Student: What is the target, and where does the binder sit?

Tutor: It is a DNA-binding helix-turn-helix domain-containing protein from Acidobacteriota, possibly just one domain of it. The site is a largely helical surface of hydrophobic side chains bordered by charged ones.

Student: The target sequence is: MIAERLEKLVEEMVDKGVHFEDAVREFERRFIVRVLGQCDGSLTKAAGCLGMHRNTLTRKMGEYKIKKRG

The starting minibinder, 79 residues long, is: SAEEIAREAIVLLRELKKITEAYLRKESSPRRRRLFRQGIRVLDRLIAEAEAALARGDYQGVGGLIQRAFDALREMARQ

How should I read the comparisons?

Tutor: All structures and outcomes here are computed rather than measured, so real binding may differ. Each mutant changes binder residues in the template, the best design so far, and is compared with it.

Student: What does Tyr23Glu/Gly64Thr do? Tyr23 lies against target Val14, Val18, His19, Phe20 and Ala23, hydrogen-bonding to the Val18 backbone, while Gly64 grazes target Gly51.

Tutor: Predicted affinity falls. Glu23 keeps only target Phe20, and Thr64 still just grazes Gly51. A carboxylate probably substitutes poorly for a ring that both covers hydrophobic surface and offers a hydroxyl.

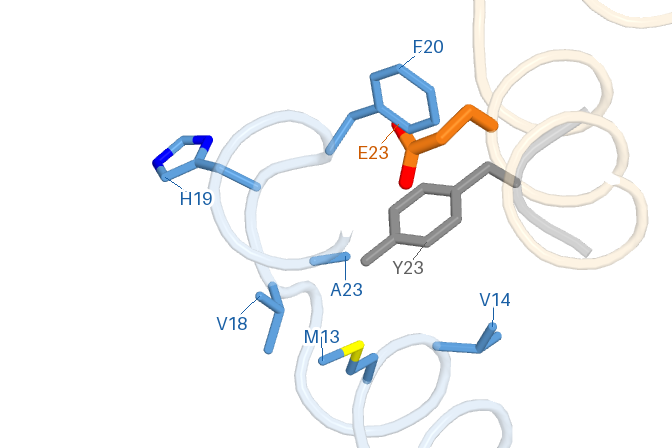
Tyr23Glu near target Val14, Val18 and Phe20, with the old side chain gray, the new one orange and target residues blue. Each close-up shows one of several predicted models, with close polar atoms joined by dashes; the text follows the consensus of the predictions, so the two can differ.

Student: And Ile19Val/Arg74Tyr/Ala77Tyr? Ile19 touches target Val10 and Phe27, Arg74 forms a salt bridge with Glu28, and Ala77 meets Glu21.

Tutor: Predicted affinity holds about level, so the template stays. Val19 and Tyr77 both add target Phe20. Tyr74 lies along target Glu21, Val24 and Arg25 and hydrogen-bonds to Glu28 and Tyr64, perhaps compensating for the lost salt bridge.

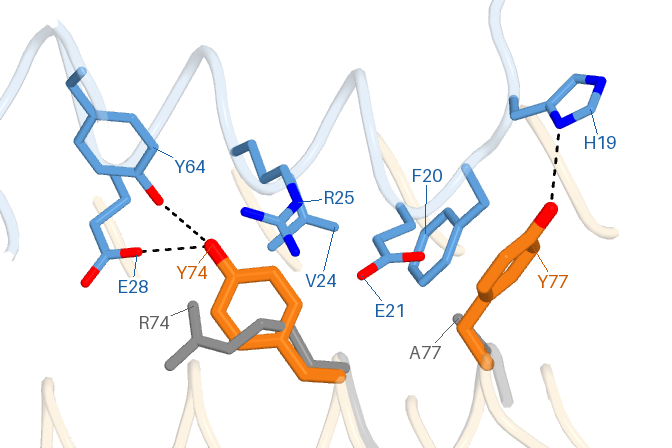
Arg74Tyr and Ala77Tyr with target Phe20, Glu21, Val24, Arg25, Glu28 and Tyr64.

Student: Binder Lys18 pairs with target Glu7, and Lys26 rests on target Val14. What about Lys18His/Lys26Met?

Tutor: It is predicted to be harmless, but is not kept. His18 trades the salt bridge for contact with target Val10. Met26 retains Val14, suggesting that this contact needs no charge.

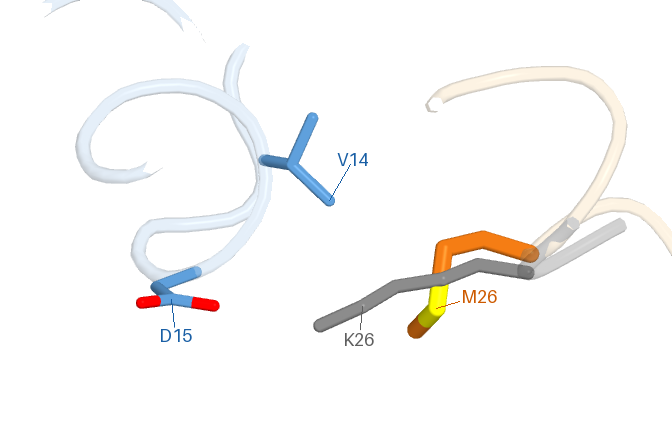
Lys26Met beside target Val14 and Asp15.

Student: How does Gly64Arg/Ile66Leu fare? In the binder's third helix, Gly64 skims target Gly51 and Ile66 touches Phe31.

Tutor: It is predicted to strengthen binding and becomes the template. Arg64 settles against target Gly51, Leu66 keeps Phe31, and binder Gln60 gains target Gly48. Fuller coverage of this edge may explain it, though neither change is tested alone.

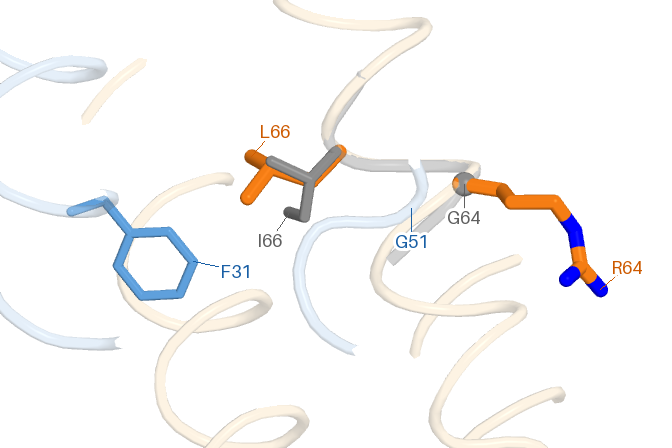
Ile66Leu and Gly64Arg with target Phe31 and Gly51.

Student: What about Thr20Tyr/Tyr23Asn? Thr20 touches target Phe20, and Tyr23 occupies the patch around target Val18.

Tutor: Predicted affinity falls sharply. Tyr20 keeps target Phe20, but Asn23 has no stable contact, and binder Leu73 and Met76 lose Phe20. Asparagine is probably too short, and the new ring may disturb its neighbours.

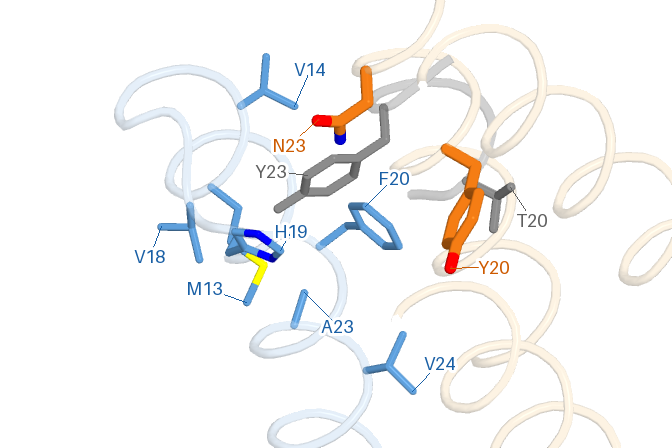
Tyr23Asn and Thr20Tyr near target Val14, Val18, Phe20 and Val24.

Student: And Glu4Gln/Leu12Val/Gly63Trp? Glu4 brushes target Arg34 and Gln38, Leu12 contacts Phe27 and Phe31, and Gly63 skims Cys49, Leu50 and Gly51.

Tutor: This mutant is predicted to weaken binding. Trp63 reaches target Phe31, Leu50 and Met52, with a hydrogen bond to the Leu50 backbone. Val12 exchanges Phe27 for Leu6, Gln4 stays peripheral, and binder Ala9 loses Phe31. The added bulk may not repay the disrupted packing.

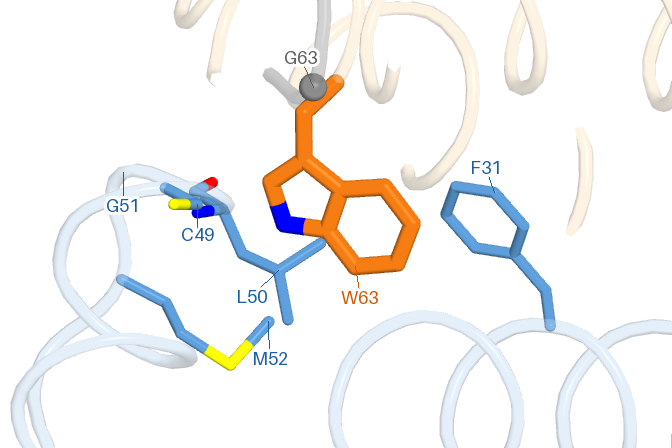
Gly63Trp with target Phe31, Leu50 and Met52.

Student: Binder Leu66 meets target Phe31, and Met76 meets target Phe20. What follows from Leu66Phe/Met76Tyr?

Tutor: The pair is predicted to be very harmful. Phe66 still touches target Phe31, but Tyr76 has no lasting contact, and binder Leu16 loses target Phe27. The rigid rings may fit badly where more adaptable side chains sat.

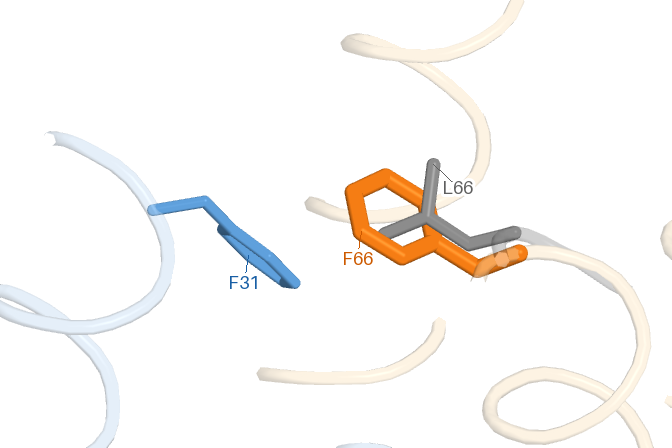
Leu66Phe beside target Phe31.

Student: What does Tyr23Leu/Gln60Ser do? Tyr23 covers the target's Val18 patch, and Gln60 touches its Gly48.

Tutor: Predicted affinity falls a long way. Leu23 holds only target Phe20, while Ser60 merely brushes Gly48 and Gly51. Hydrophobicity alone seems insufficient at binder position 23, as leucine lacks tyrosine's reach and hydroxyl.

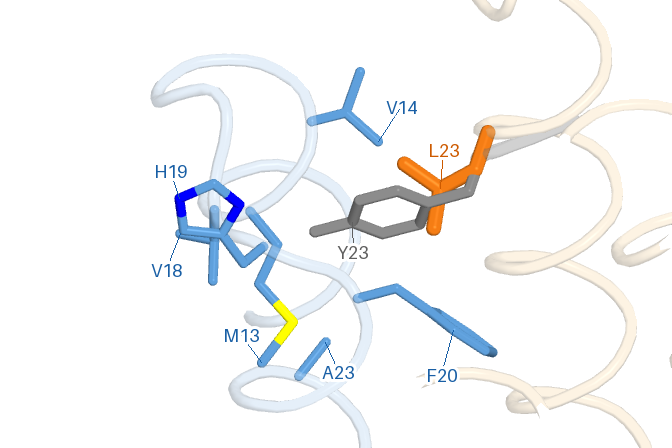
Tyr23Leu near target Val14, Val18, His19 and Phe20.

Student: How about Leu12Met/Lys18Arg/Glu27Ala? Leu12 sits on target Phe27 and Phe31, Lys18 pairs with Glu7, and the binder's loop residue Glu27 has no regular partner.

Tutor: Predicted affinity is essentially unchanged, and the template stands. Met12 adds target Leu6, Arg18 scarcely reaches Glu7, and Ala27 remains unengaged. Small gains and losses may cancel.

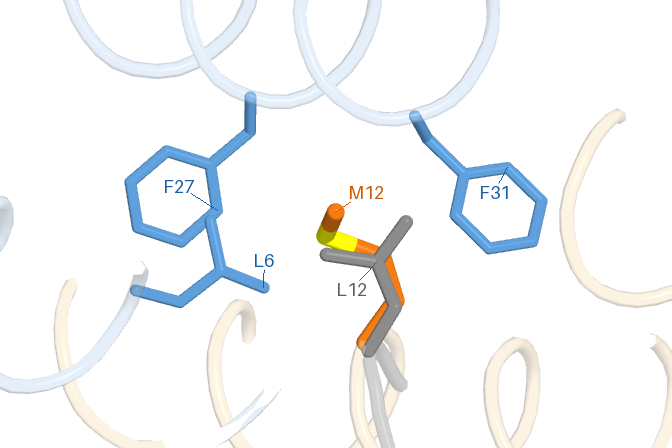
Leu12Met with target Leu6, Phe27 and Phe31.

Student: And Glu15Val/Arg74Leu/Met76Ile? Glu15 touches target Leu6 near Glu7, Arg74 pairs with target Glu28 near Lys60, and Met76 contacts Phe20.

Tutor: Predicted affinity rises, and all three changes enter the template. Val15 rests on target Leu6 and Phe27, Leu74 on Val24 and Arg25, and Ile76 only grazes Phe20. Replacing two like-charge encounters with nonpolar packing plausibly outweighs losing the salt bridge.

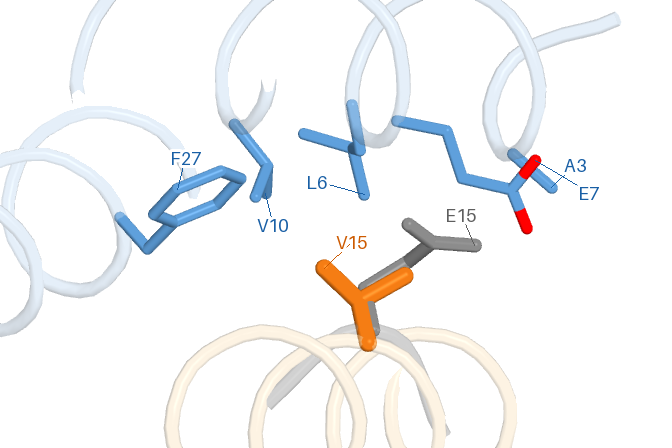
Glu15Val among target Leu6, Glu7, Val10 and Phe27.

Student: What about Leu12Met/Ile19Leu? Leu12 contacts target Phe27 and Phe31, and Ile19 now touches Val10, Phe20 and Phe27.

Tutor: Together they are predicted to be helpful, making this the template. Both keep those partners, with Met12 adding target Met1, and Leu19 adding Ala23 and Val24. Leucine branches farther from the backbone than isoleucine and may fit better here, though its contribution is not isolated.

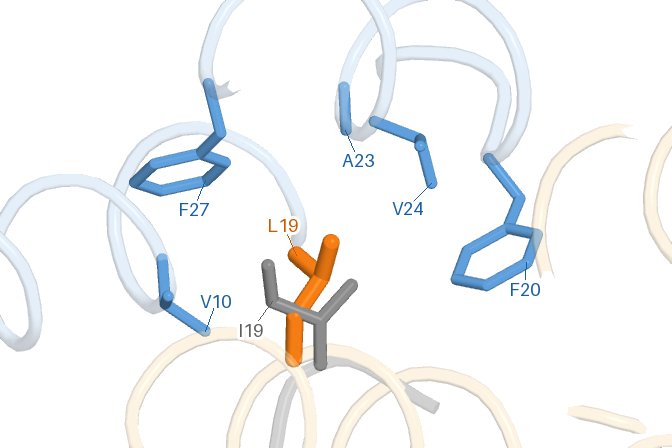
Ile19Leu among target Val10, Phe20, Ala23, Val24 and Phe27.

Student: Then what does Leu19Val/Phe36Met do? Leu19 has those contacts, and Phe36, in the binder's second helix, touches target Phe20.

Tutor: It is predicted to weaken binding. Val19 loses target Ala23 and Val24, while Met36 keeps Phe20. Valine probably underfills the space. Isoleucine did not reach those residues either, which may be why the earlier Ile19Val mutant is tolerated.

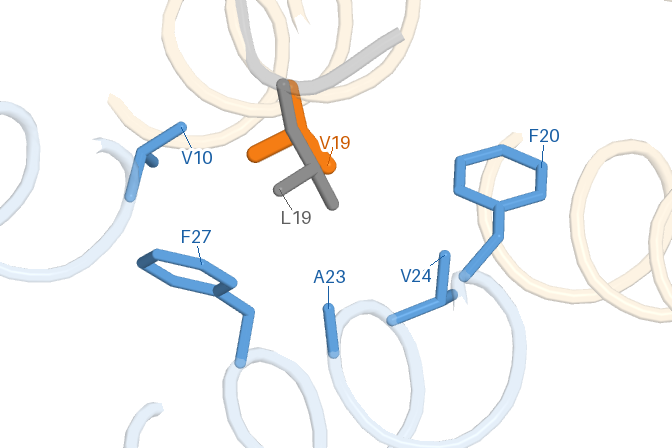
Leu19Val with target Val10, Phe20, Ala23, Val24 and Phe27.

Student: How does Glu4Gln/Ala9Asn/Ala77Trp compare? Glu4 skims target Arg34 and Gln38, Ala9 meets Phe31, and Ala77 touches Phe20 and Glu21.

Tutor: Predicted affinity falls steeply. Asn9 and Trp77 keep their partners and Gln4 disengages, while binder Ile5 loses target Val35 and Met12 loses Phe31. A polar amide against Phe31, or tryptophan's bulk, may unsettle the packing.

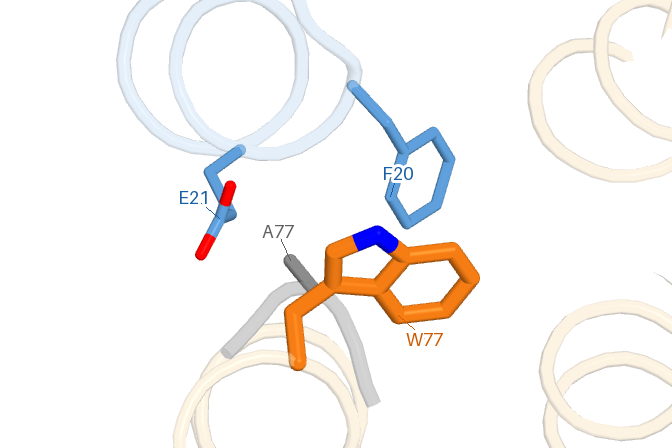
Ala77Trp beside target Phe20 and Glu21.

Student: And Leu19Tyr/Lys26Val/Arg64Asn? Leu19 sits among target Val10, Phe20, Ala23, Val24 and Phe27, Lys26 touches Val14, and Arg64 meets Gly51.

Tutor: This is predicted to weaken binding greatly. Tyr19 gains target Met13 and Val14 but loses Val24, Val26 loses contact, and Asn64 hydrogen-bonds to the Gly51 backbone. Binder Tyr23 also loses target Ala23, so the new ring may be crowding it.

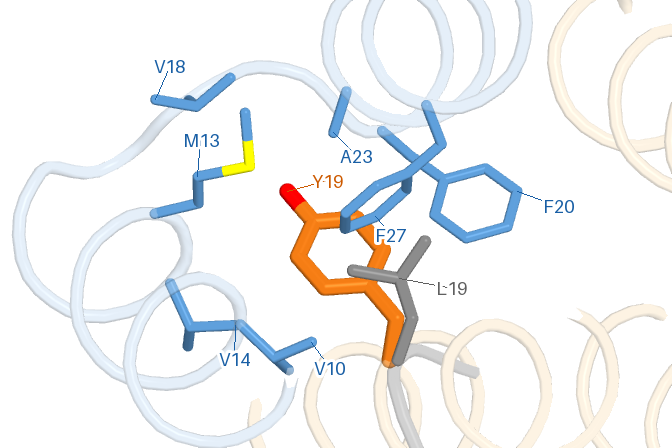
Leu19Tyr among target Val10, Met13, Val14, Phe20, Ala23 and Phe27.

Student: What about Lys18Arg/Asp71Glu/Ile76Met? In this template Lys18 rests against target Glu7, while Asp71 and Ile76 lack stable contacts.

Tutor: Predicted affinity hardly moves, so the template is retained. Arg18 forms a salt bridge with target Glu7, Met76 regains Phe20, and Glu71 stays free. These contacts do not explain the lack of gain.

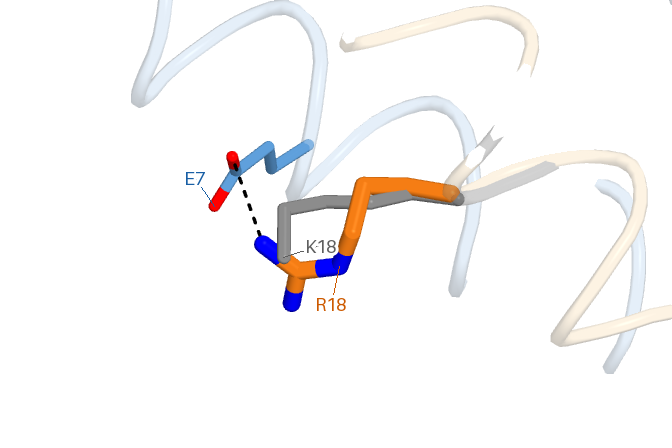
Lys18Arg beside target Glu7.

Student: What happens with Tyr23His/Leu73Phe/Arg78Gly? Tyr23 covers the target's Val18 patch, Leu73 touches Phe20 and Val24, and Arg78 pairs with target Glu21 near Arg25.

Tutor: The combination is predicted to be severely harmful. His23 and Phe73 keep only target Phe20, and Gly78 loses the salt bridge. Histidine apparently cannot span tyrosine's patch, though all three changes may contribute.

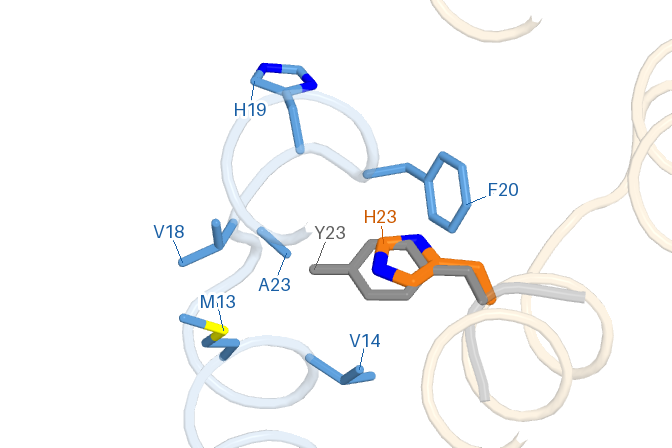
Tyr23His near target Val14, Val18, His19 and Phe20.

Student: And Glu4Asp/Ile5Gln? Glu4 brushes target Arg34 and Gln38, and Ile5 lies on Val35, Gln38 and Cys49.

Tutor: It is predicted to be harmless, without displacing the template. Asp4 has no steady partner. Gln5 loses target Val35 but keeps Cys49 and hydrogen-bonds to Gln38, so this edge seems to accept a polar substitute.

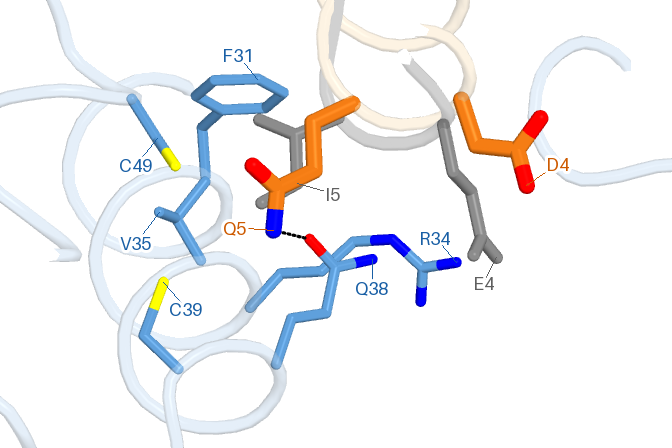
Ile5Gln and Glu4Asp near target Arg34, Val35, Gln38 and Cys49.

Student: Binder Ala9 touches target Phe31, and Gln60 touches target Gly48. How does Ala9Leu/Gln60Val fare?

Tutor: Predicted affinity falls. Leu9 still meets target Phe31, while Val60 only skims Gly48 and Gly51. Alongside the Ala9Asn mutant, this suggests limited room at binder position 9, although the looser contact at 60 could also matter.

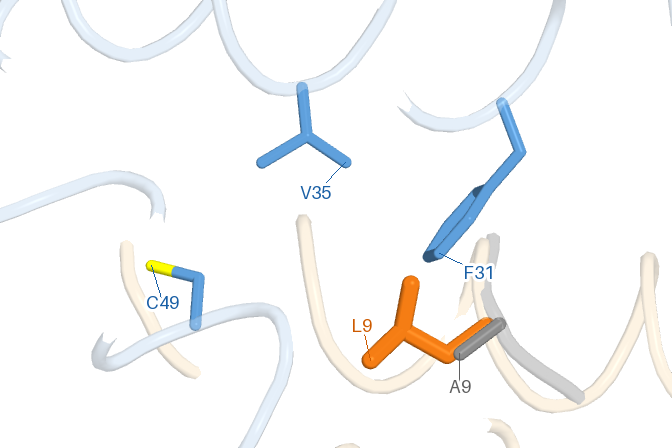
Ala9Leu with target Phe31, Val35 and Cys49.

Student: Which design is best overall?

Tutor: The template carrying Leu12Met/Glu15Val/Ile19Leu/Gly64Arg/Ile66Leu/Arg74Leu/Met76Ile, whose predicted affinity is far above the start's and whose interface is confidently modelled. Its sequence is: SAEEIAREAIVMLRVLKKLTEAYLRKESSPRRRRLFRQGIRVLDRLIAEAEAALARGDYQGVGRLLQRAFDALLEIARQ

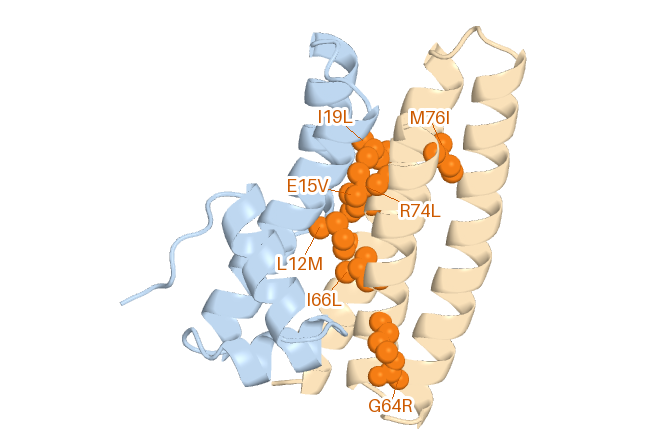
The whole final complex, with the target pale blue, the binder pale orange and side chains that differ from the start as orange spheres.

Student: What does this target want from a binder?

Tutor: The predictions favor well-fitted hydrophobic packing across target Phe20, Phe27 and Phe31. On the binder's first helix, that means methionine or leucine at 12, valine at 15, leucine at 19 and tyrosine at 23, with its hydrogen bond to the target's Val18 backbone. On the third helix, they favor Leu66, Phe70, Leu73 and Leu74, with Gln60 and Arg64 reaching target Gly48 and Gly51. Binder positions 5 and 18 appear more tolerant.

Because the changes come in groups, individual preferences remain inferences. Still, the predictions favor keeping Ala9 small and avoiding like charges near target Glu7 and Lys60, shortened side chains at binder positions 12 or 19, aromatic rings at 19, 66 or 76, and any of the replacements tried for Tyr23.